A binder at this site on the pathogenicity island protein has to meet several kinds of chemistry at once: a strand with backbone groups open to hydrogen bonding, loops that mix polar and hydrophobic side chains, and a helix bearing both acidic and basic residues. The binders compared here are a ranked series of nanobody variants. All structures and outcomes are computed predictions, and none comes from an experiment.

Target sequence: MKNIQSKLIDYIKDNAGTSFVEIEKVFDENGFDYKGQGAYTSLENSNIVFWYGWNKQAFDVVSELVNDGVIEMKQCESIIYMVDGKGLNFPILKSDNVDTYHWLPVTFAINKNEKE

Starting nanobody: EVQLVESGGGLVQPGGSLRLSCAASGFTFSKYTMYWVRQAPGKGLEWVSEINGKGDTTKYPQSVRGRFTISRDNAKNTLYLQMNSLRPEDTAVYYCAKPNWGFHLLGDPSYLDVRGQGTLVTVSS

Computed backbone of the complex, before any changes:
């Protein structure tokens, strides 16, 4: 996990606004198995889905960096993922009051104001 | 530290009702989706109910839909499960659970952080 996280941090430093699709490329280039049937969702509302199709270990790579304040996750326009050629087959989130699965597209950047 | 303390279980006849409670502490309760899960003797964990942080969105599997109602009181940091029309197959230890992080295997409770001792519900004639 630490080695792949280092590779991911290096990538994001050079590519602010990194999508989940770009992270998959980093995983592929480093032989890291990410594929699975899990989803990364809002802690507050599980119907708000950031990404799908990874295993737990792969999501742990990203979520640990976010929780530790190394990278920050930001909402983005879905067109970012259309350029990358991959997105989720859920309606795009327009309000937080949803009772069915909706996709909230996100990207990652290095957290310049890291908190300890 | 995160603590989840379940209560309200007991012995009840088929068709009866019970209300379970879960007292939560050590985290900002209102910011978390909460779950009830259960474990029957010799079986794995089974998802029973889900409620979002605000308390206005709930989900149930087919096996309990129409019989069980999840609710929460964010002012009291308490999660509830009202169980009606109980059946022998509802016999299990019931746990409340908090997600550790946003990972969710859609419909699979195996990723949930089960911390409490649970509360035993026995439905027997």
């Amino acid at each position: 996990m630490k080695n792949i996280q280092s590779k991911l941090i290096d990538y994001i430093k050079d590519n602010a606004g990194t999508s989940f699709v770009e992270i998959e490329k980093v995983f592929d280039e480093n032989g890291f198995d990410y594929k699975g049937q899990g989803a990364y969702t809002s802690l507050e509302n599980s119907n708000i889905v950031f990404w799908y199709g990874w295993n737990k270990q792969a999501f742990d790579v990203v979520s640990e960096l976010v929780n530790d304040g190394v990278i920050e996750m930001k909402q983005c326009e879905s067109i970012i993922y259309m350029v990358d050629g991959k997105g989720l087959n859920f309606p795009i989130l327009k309000s937080d009051n949803v009772d069915t699965y909706h996709w909230l597209p996100v990207t990652f950047a290095i957290n310049k104001n890291e908190k300890e | 530290e995160v603590q989840l303390v379940e209560s309200g279980g007991g012995l009840v006849q088929p068709g009866g009702s019970l209300r379970l409670s879960c007292a939560a502490s050590g985290f900002t309760f209102s910011k978390y989706t909460m779950y009830w899960v259960r474990q029957a003797p010799g079986k794995g964990l089974e998802w029973v109910s889900e409620i979002n942080g605000k308390g206005d969105t709930t989900k149930y599997p087919q096996s309990v839909r129409g019989r069980f109602t999840i609710s929460r009181d964010n002012a009291k940091n308490t999660l509830y499960l009202q169980m009606n029309s109980l059946r022998p197959e509802d016999t299990a230890v019931y746990y409340c659970a908090k997600p550790n992080w946003g990972f969710h295997l859609l419909g699979d409770p195996s990723y949930l952080d089960v911390r409490g001792q649970g509360t035993l519900v026995t439905v027997s004639s």

Residues are numbered sequentially along each chain, without an antibody numbering scheme. In the starting model, the binder's CDR3 lies along the target strand, with G102 and H104 making backbone hydrogen bonds to target T41 and A39. CDR1 and CDR2 meet the target loop from L43 to N47, and CDR2 also reaches the loop around target D99. Each candidate is compared with the working design, the best variant up to that point.

The first candidate combines S to N at position 30, T to Y at position 33 and N to R at position 52, and it ranks worse than the start. Binder S30 has no steady contact, but T33 hydrogen bonds to the backbone of target L43 and E44, and binder N52 rests against target N45. The variant cannot be placed on the target with confidence, so its contacts are unknown, and no single mutation can be blamed.

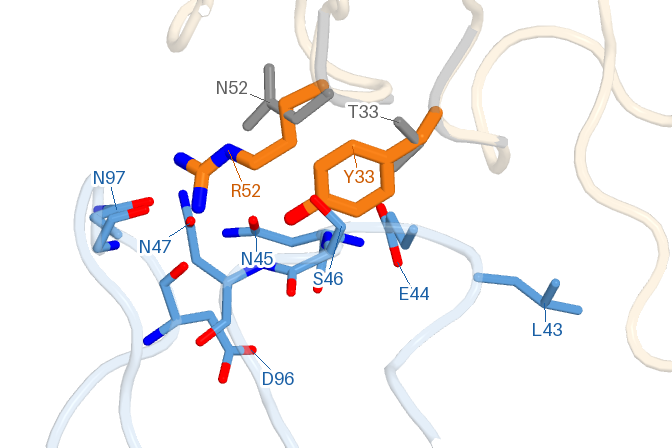
T to Y at position 33 and N to R at position 52, overlaid on the earlier pose near target L43 to N47, with old side chains gray, new ones orange and target residues blue. These views use one predicted model apiece and draw its polar contacts as dashes; the description keeps to bonds found in a majority of the models.

T to I at position 57, in CDR2, is predicted to stabilize the complex. Threonine touches only target D99, whereas isoleucine also reaches V98, although binder N52 loses its contact with target N45. A more hydrophobic side chain plausibly fits better against this loop. I57 enters the working design.

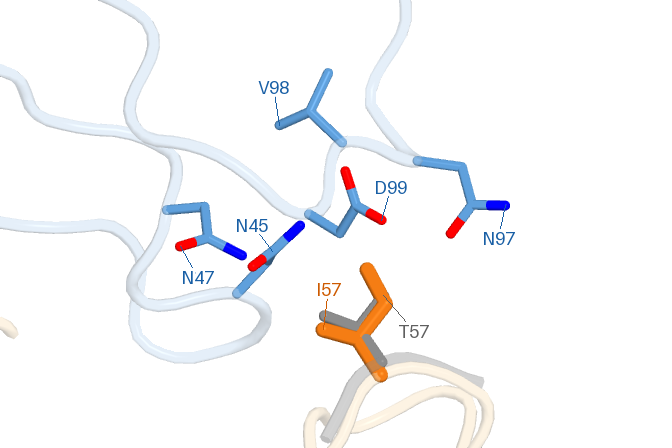
T to I at position 57, beside target N97, V98 and D99.

With G to N at position 102, in CDR3, predicted affinity decreases. Asparagine keeps glycine's hydrogen bonds to target T41, adds another to its backbone, and touches target Y40 and L43. Elsewhere, binder N52 regains target N45, while binder W101 loses a contact with target S63. The contacts do not readily explain the decline, though a side chain here may strain the loop.

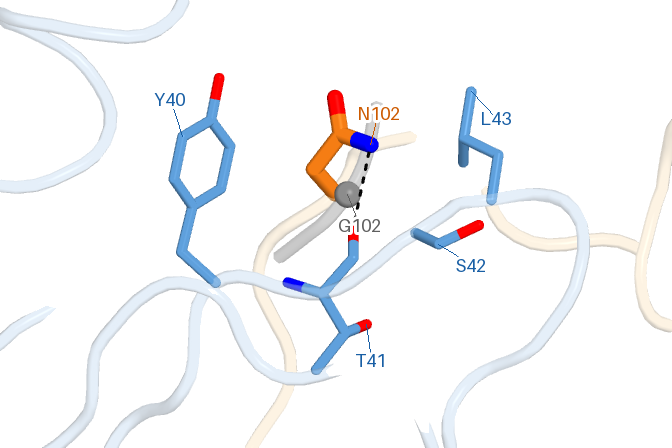
G to N at position 102, with target Y40 to L43.

A candidate with I to Y at position 57 scores far below the working design. Isoleucine lies against target V98 and D99, while the tyrosine variant yields no reliable pose. The ring may be too large for this spot, but there are no modelled contacts to confirm that.

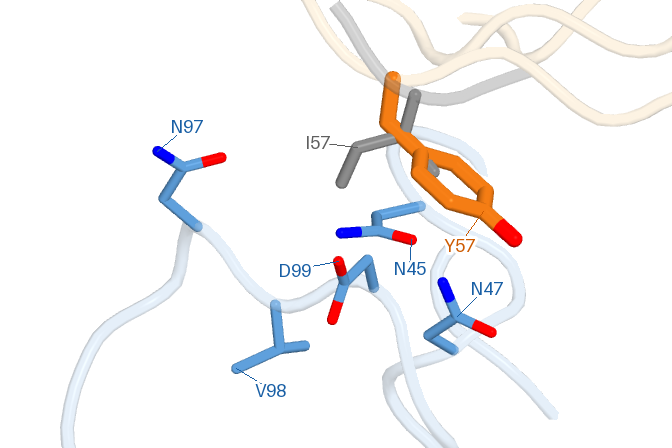
I to Y at position 57, near target N47, V98 and D99.

Mutating W to R at position 101, in CDR3, increases predicted affinity. Tryptophan leans on S63 of the target helix. Arginine preserves that contact and extends to target E64, forming a salt bridge. A long, positive side chain probably suits a helix face that carries both D60 and E64. R101 is carried forward.

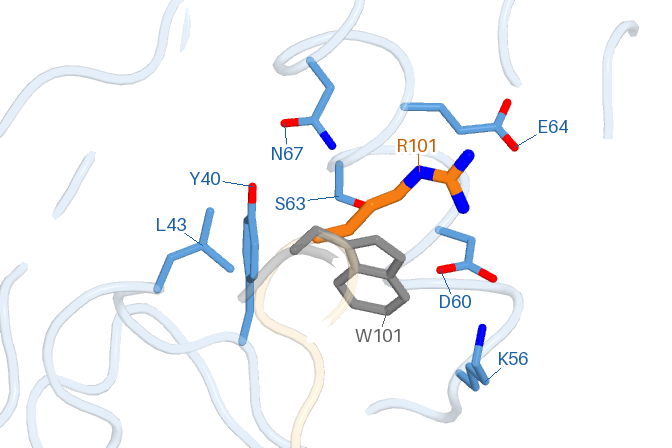
W to R at position 101, facing target D60, S63, E64 and N67.

T to N at position 33, in CDR1, is predicted to destabilize the complex. The bond between the binder's backbone and that of target L43 survives, but threonine's additional hydrogen bonds to the backbone of L43 and E44 disappear. Binder R101 also stops packing against target E64. Asparagine is polar too, yet its amide apparently cannot reproduce the geometry of the hydroxyl, and T33 stays.

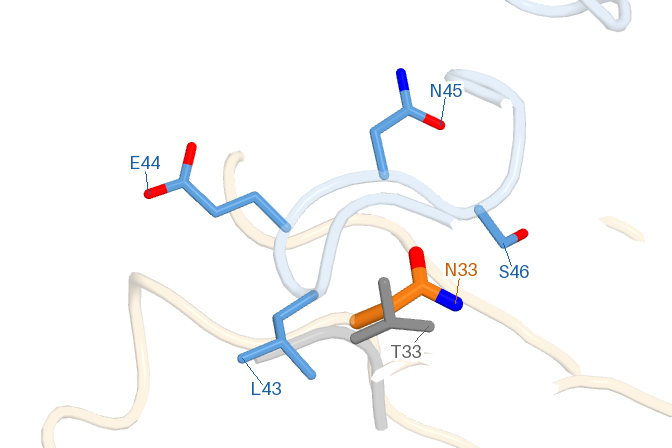
T to N at position 33, along target L43 to S46.

The candidate carrying L to V at position 105, in CDR3, ranks better and becomes the working design. Both side chains touch target Q37 and no other contact changes, so the contacts leave the gain unexplained. Valine's general preference for extended backbone conformations might help next to the strand pairing.

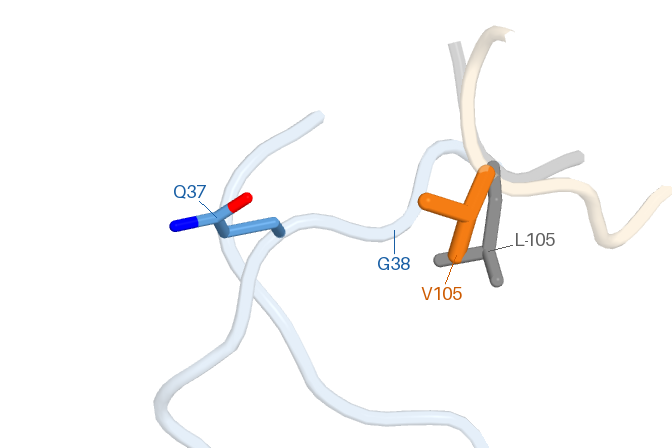
L to V at position 105, next to target Q37 and G38.

I to Y at position 57 is tried again, now alongside R101 and V105, and ranks far worse. This time there is a pose to inspect. Isoleucine spans target N97, V98 and D99, whereas tyrosine keeps only D99 of these and touches target N47, which loses its hydrogen bond to binder K59. The ring seems to give up a close fit against the loop and disturb a neighbor as well.

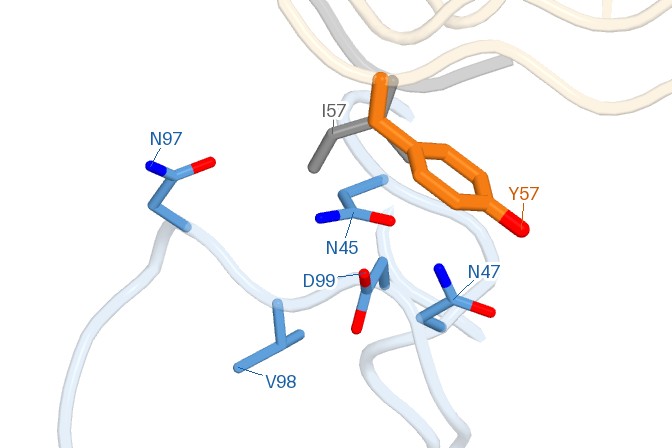
I to Y at position 57, among target N45, N47 and N97 to D99.

Changing R to Q at position 101 lowers predicted affinity. Arginine rests against target S63 in the working design, and glutamine hydrogen bonds to the same residue. Losing the positive charge near an acidic surface is a reasonable explanation, though a tentative one, since the earlier salt bridge is absent from the current model of the working design.

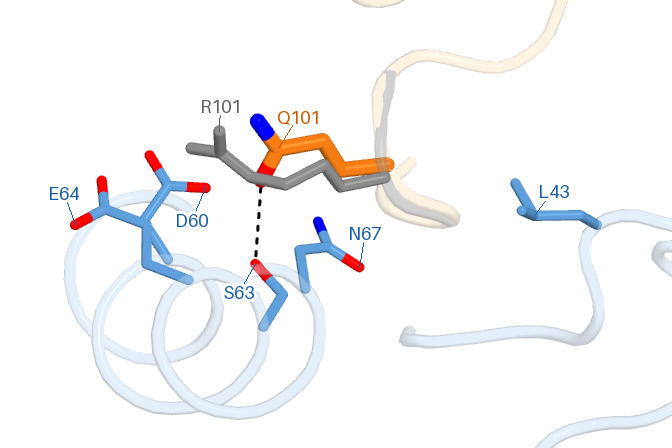
R to Q at position 101, with target D60, S63 and E64.

P to Y at position 99, in CDR3, scores below the working design. Tyrosine retains proline's contact with target L43, reaches S46 and hydrogen bonds to T41. However, binder T33 loses a hydrogen bond to the backbone of target N45, and binder R101 leaves target S63. The larger residue may displace its neighbors, or the loop may depend on proline's rigidity.

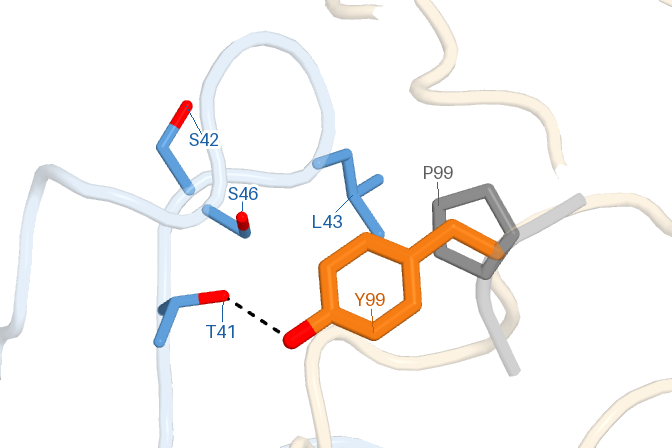
P to Y at position 99, near target T41, L43 and S46.

H to M at position 104, in CDR3, leaves the ranking about the same. Methionine keeps the backbone hydrogen bond to target A39 and the contact with T41, and adds packing against A39, while binder Y111 loses touch with target K56. The backbone appears to matter more here than the choice between these side chains. The working design retains H104.

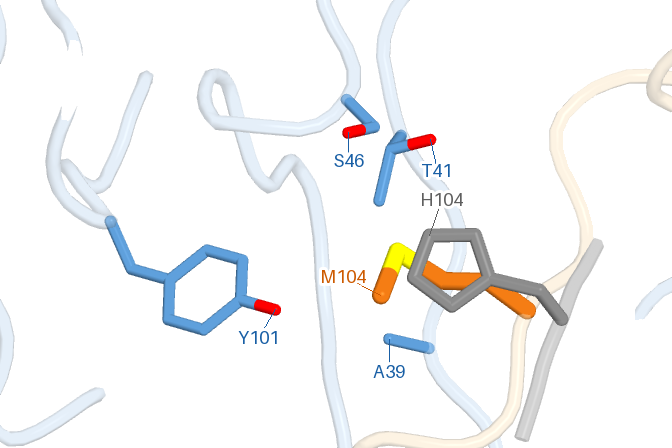
H to M at position 104, beside target A39 and T41.

H to P at position 104 is predicted to destabilize the complex greatly. Proline only grazes target A39 and T41, and the backbone bond to A39 is gone, as is the one between binder G102 and target T41. Binder T33 and R101 also lose their links to target N45 and S63, and a new hydrogen bond from binder D56 to target N97 does not compensate. Proline lacks an amide hydrogen and restricts the backbone, which likely undoes the strand pairing.

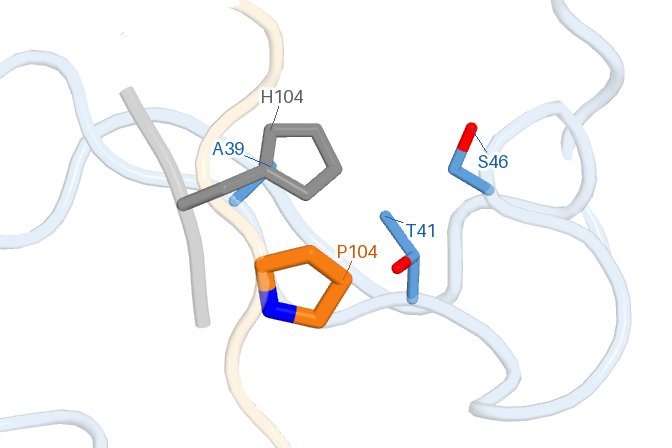
H to P at position 104, with target A39, T41 and S46.

With G to K at position 53, in CDR2, predicted affinity decreases sharply. Lysine preserves glycine's backbone hydrogen bond to target E44 and adds both packing and a salt bridge with that residue. These contacts look favorable and do not account for the result. A long side chain may be costly to accommodate in this turn, whatever charge partner it finds.

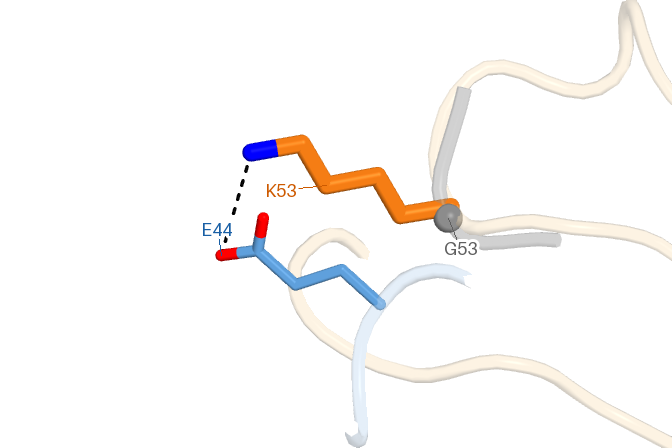
G to K at position 53, next to target E44.

A candidate with I to V at position 57 scores level with the working design. Valine covers the same target residues, N97, V98 and D99, and binder T33 and Y35 gain hydrogen bonds to target S46. Isoleucine's extra carbon therefore seems dispensable, but with no clear gain the mutation is not adopted.

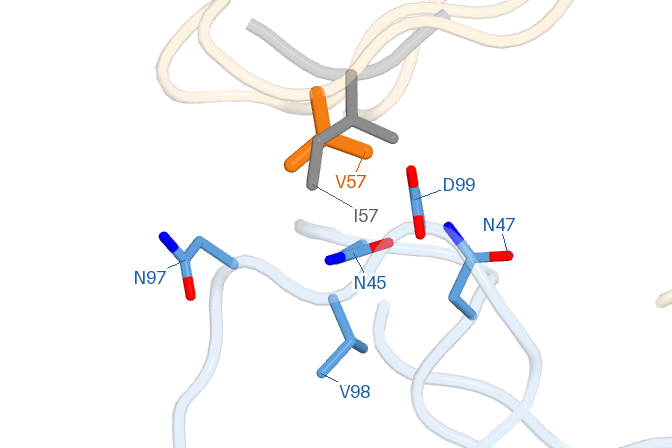
I to V at position 57, against target N97, V98 and D99.

E to D at position 50, in CDR2, ranks worse. Glutamate hydrogen bonds to target S46, whereas aspartate makes no consistent contact with the target. The charge is unchanged, so the likely cause is reach: one methylene fewer leaves the carboxylate short of the serine.

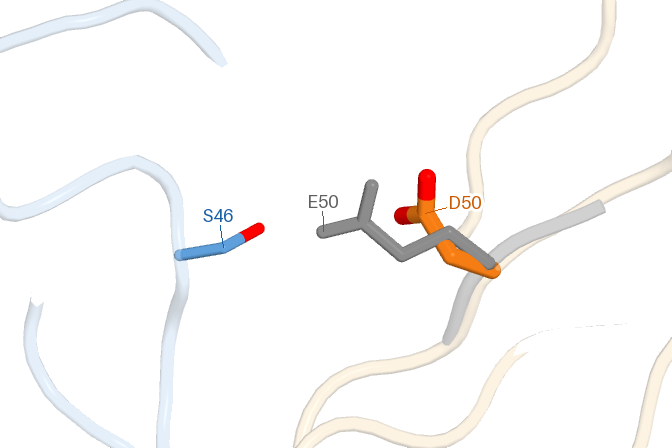
E to D at position 50, with target S46.

Another candidate combines G to A at position 53, I to L at position 57 and L to P at position 106, and it scores above the working design. Alanine keeps the backbone bond to target E44 and adds packing against it. Leucine touches target N97 and D99 but no longer V98. In CDR3, proline only brushes target Y101, as leucine does before it, and elsewhere binder N52 loses target N45. All three mutations are carried forward, though none is tested alone and so none can take the credit.

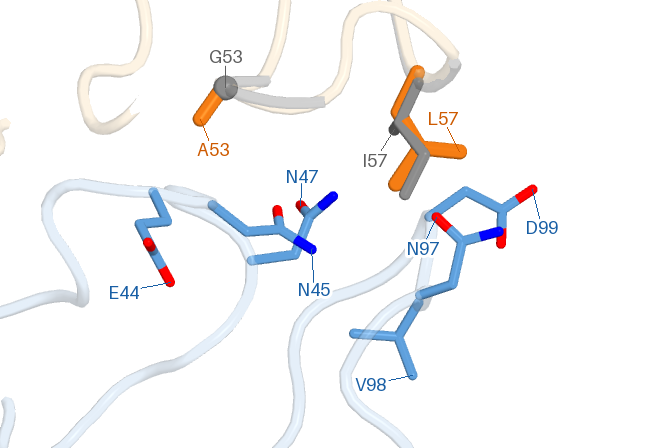
I to L at position 57 and G to A at position 53, near target E44 and N97 to D99.

That combination is followed by G to W at position 102, which ranks far worse. Tryptophan reaches a hydrophobic group of target residues, Y40, F50, V66 and M73, but glycine's hydrogen bonds to target T41 vanish, and binder R101 loses both its hydrogen bond and its packing with target S63. Fitting the ring in probably pulls CDR3 off the strand. As asparagine also ranks worse here, the position seems to have little tolerance for a side chain.

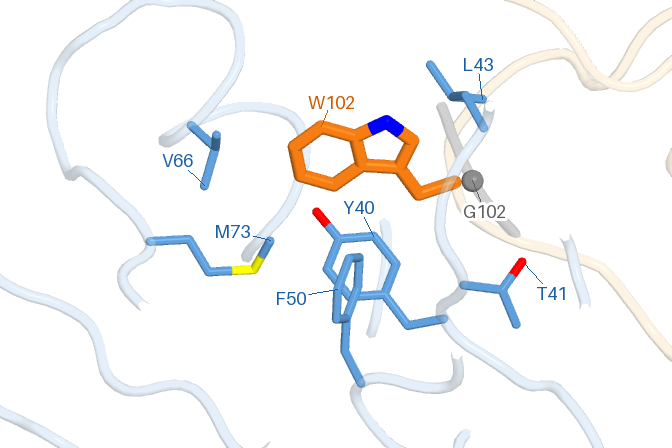
G to W at position 102, with target Y40, T41, F50, V66 and M73.

The best design overall differs from the start by A53, L57, R101, V105 and P106. It ranks far better than the starting nanobody, and its interface is predicted with confidence.

Final sequence: EVQLVESGGGLVQPGGSLRLSCAASGFTFSKYTMYWVRQAPGKGLEWVSEINAKGDLTKYPQSVRGRFTISRDNAKNTLYLQMNSLRPEDTAVYYCAKPNRGFHVPGDPSYLDVRGQGTLVTVSS

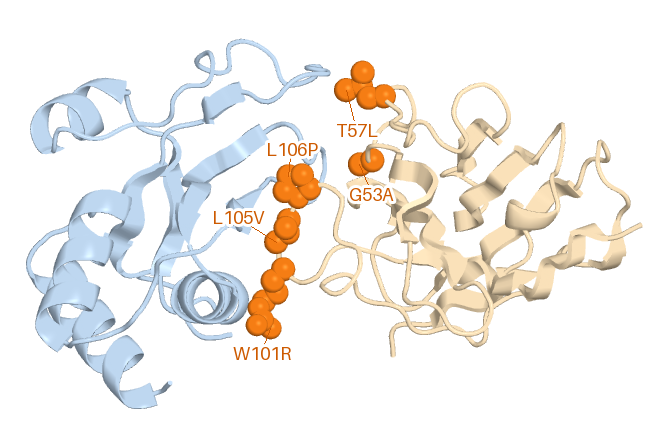
The whole final complex, with the target pale blue, the binder pale orange and the side chains that differ from the start as orange spheres.

The predictions favor a binder that first satisfies the target's backbone. In CDR3, that means glycine at position 102 paired with target T41, and a residue at 104 that can pair with target A39, such as histidine or methionine. Between them, binder F103 lies against target G38, N55, K56 and F59, although no alternative is tested. The neighboring target loop is best served by binder T33 bonding to its backbone, P99 joining Y32 against target L43, and a full-length glutamate at 50 reaching target S46. Binder K59 adds a hydrogen bond to target N47.

Around this core, the models prefer a small residue at binder position 53, a medium-sized aliphatic one at 57 against the target loop from N97 to D99, and valine over leucine at 105. At binder position 101 they favor arginine, which in the final model forms a salt bridge with target D60 and a hydrogen bond with S63, despite the positive charge of target K56 nearby. They disfavor tyrosine at binder positions 57 and 99, lysine at 53, asparagine at 33, aspartate at 50, glutamine at 101, proline at 104, and asparagine or tryptophan at 102. Several of these add contacts and still lower predicted affinity, so a new contact is best judged by how well it fits with the backbone pairing and loop shapes already in place.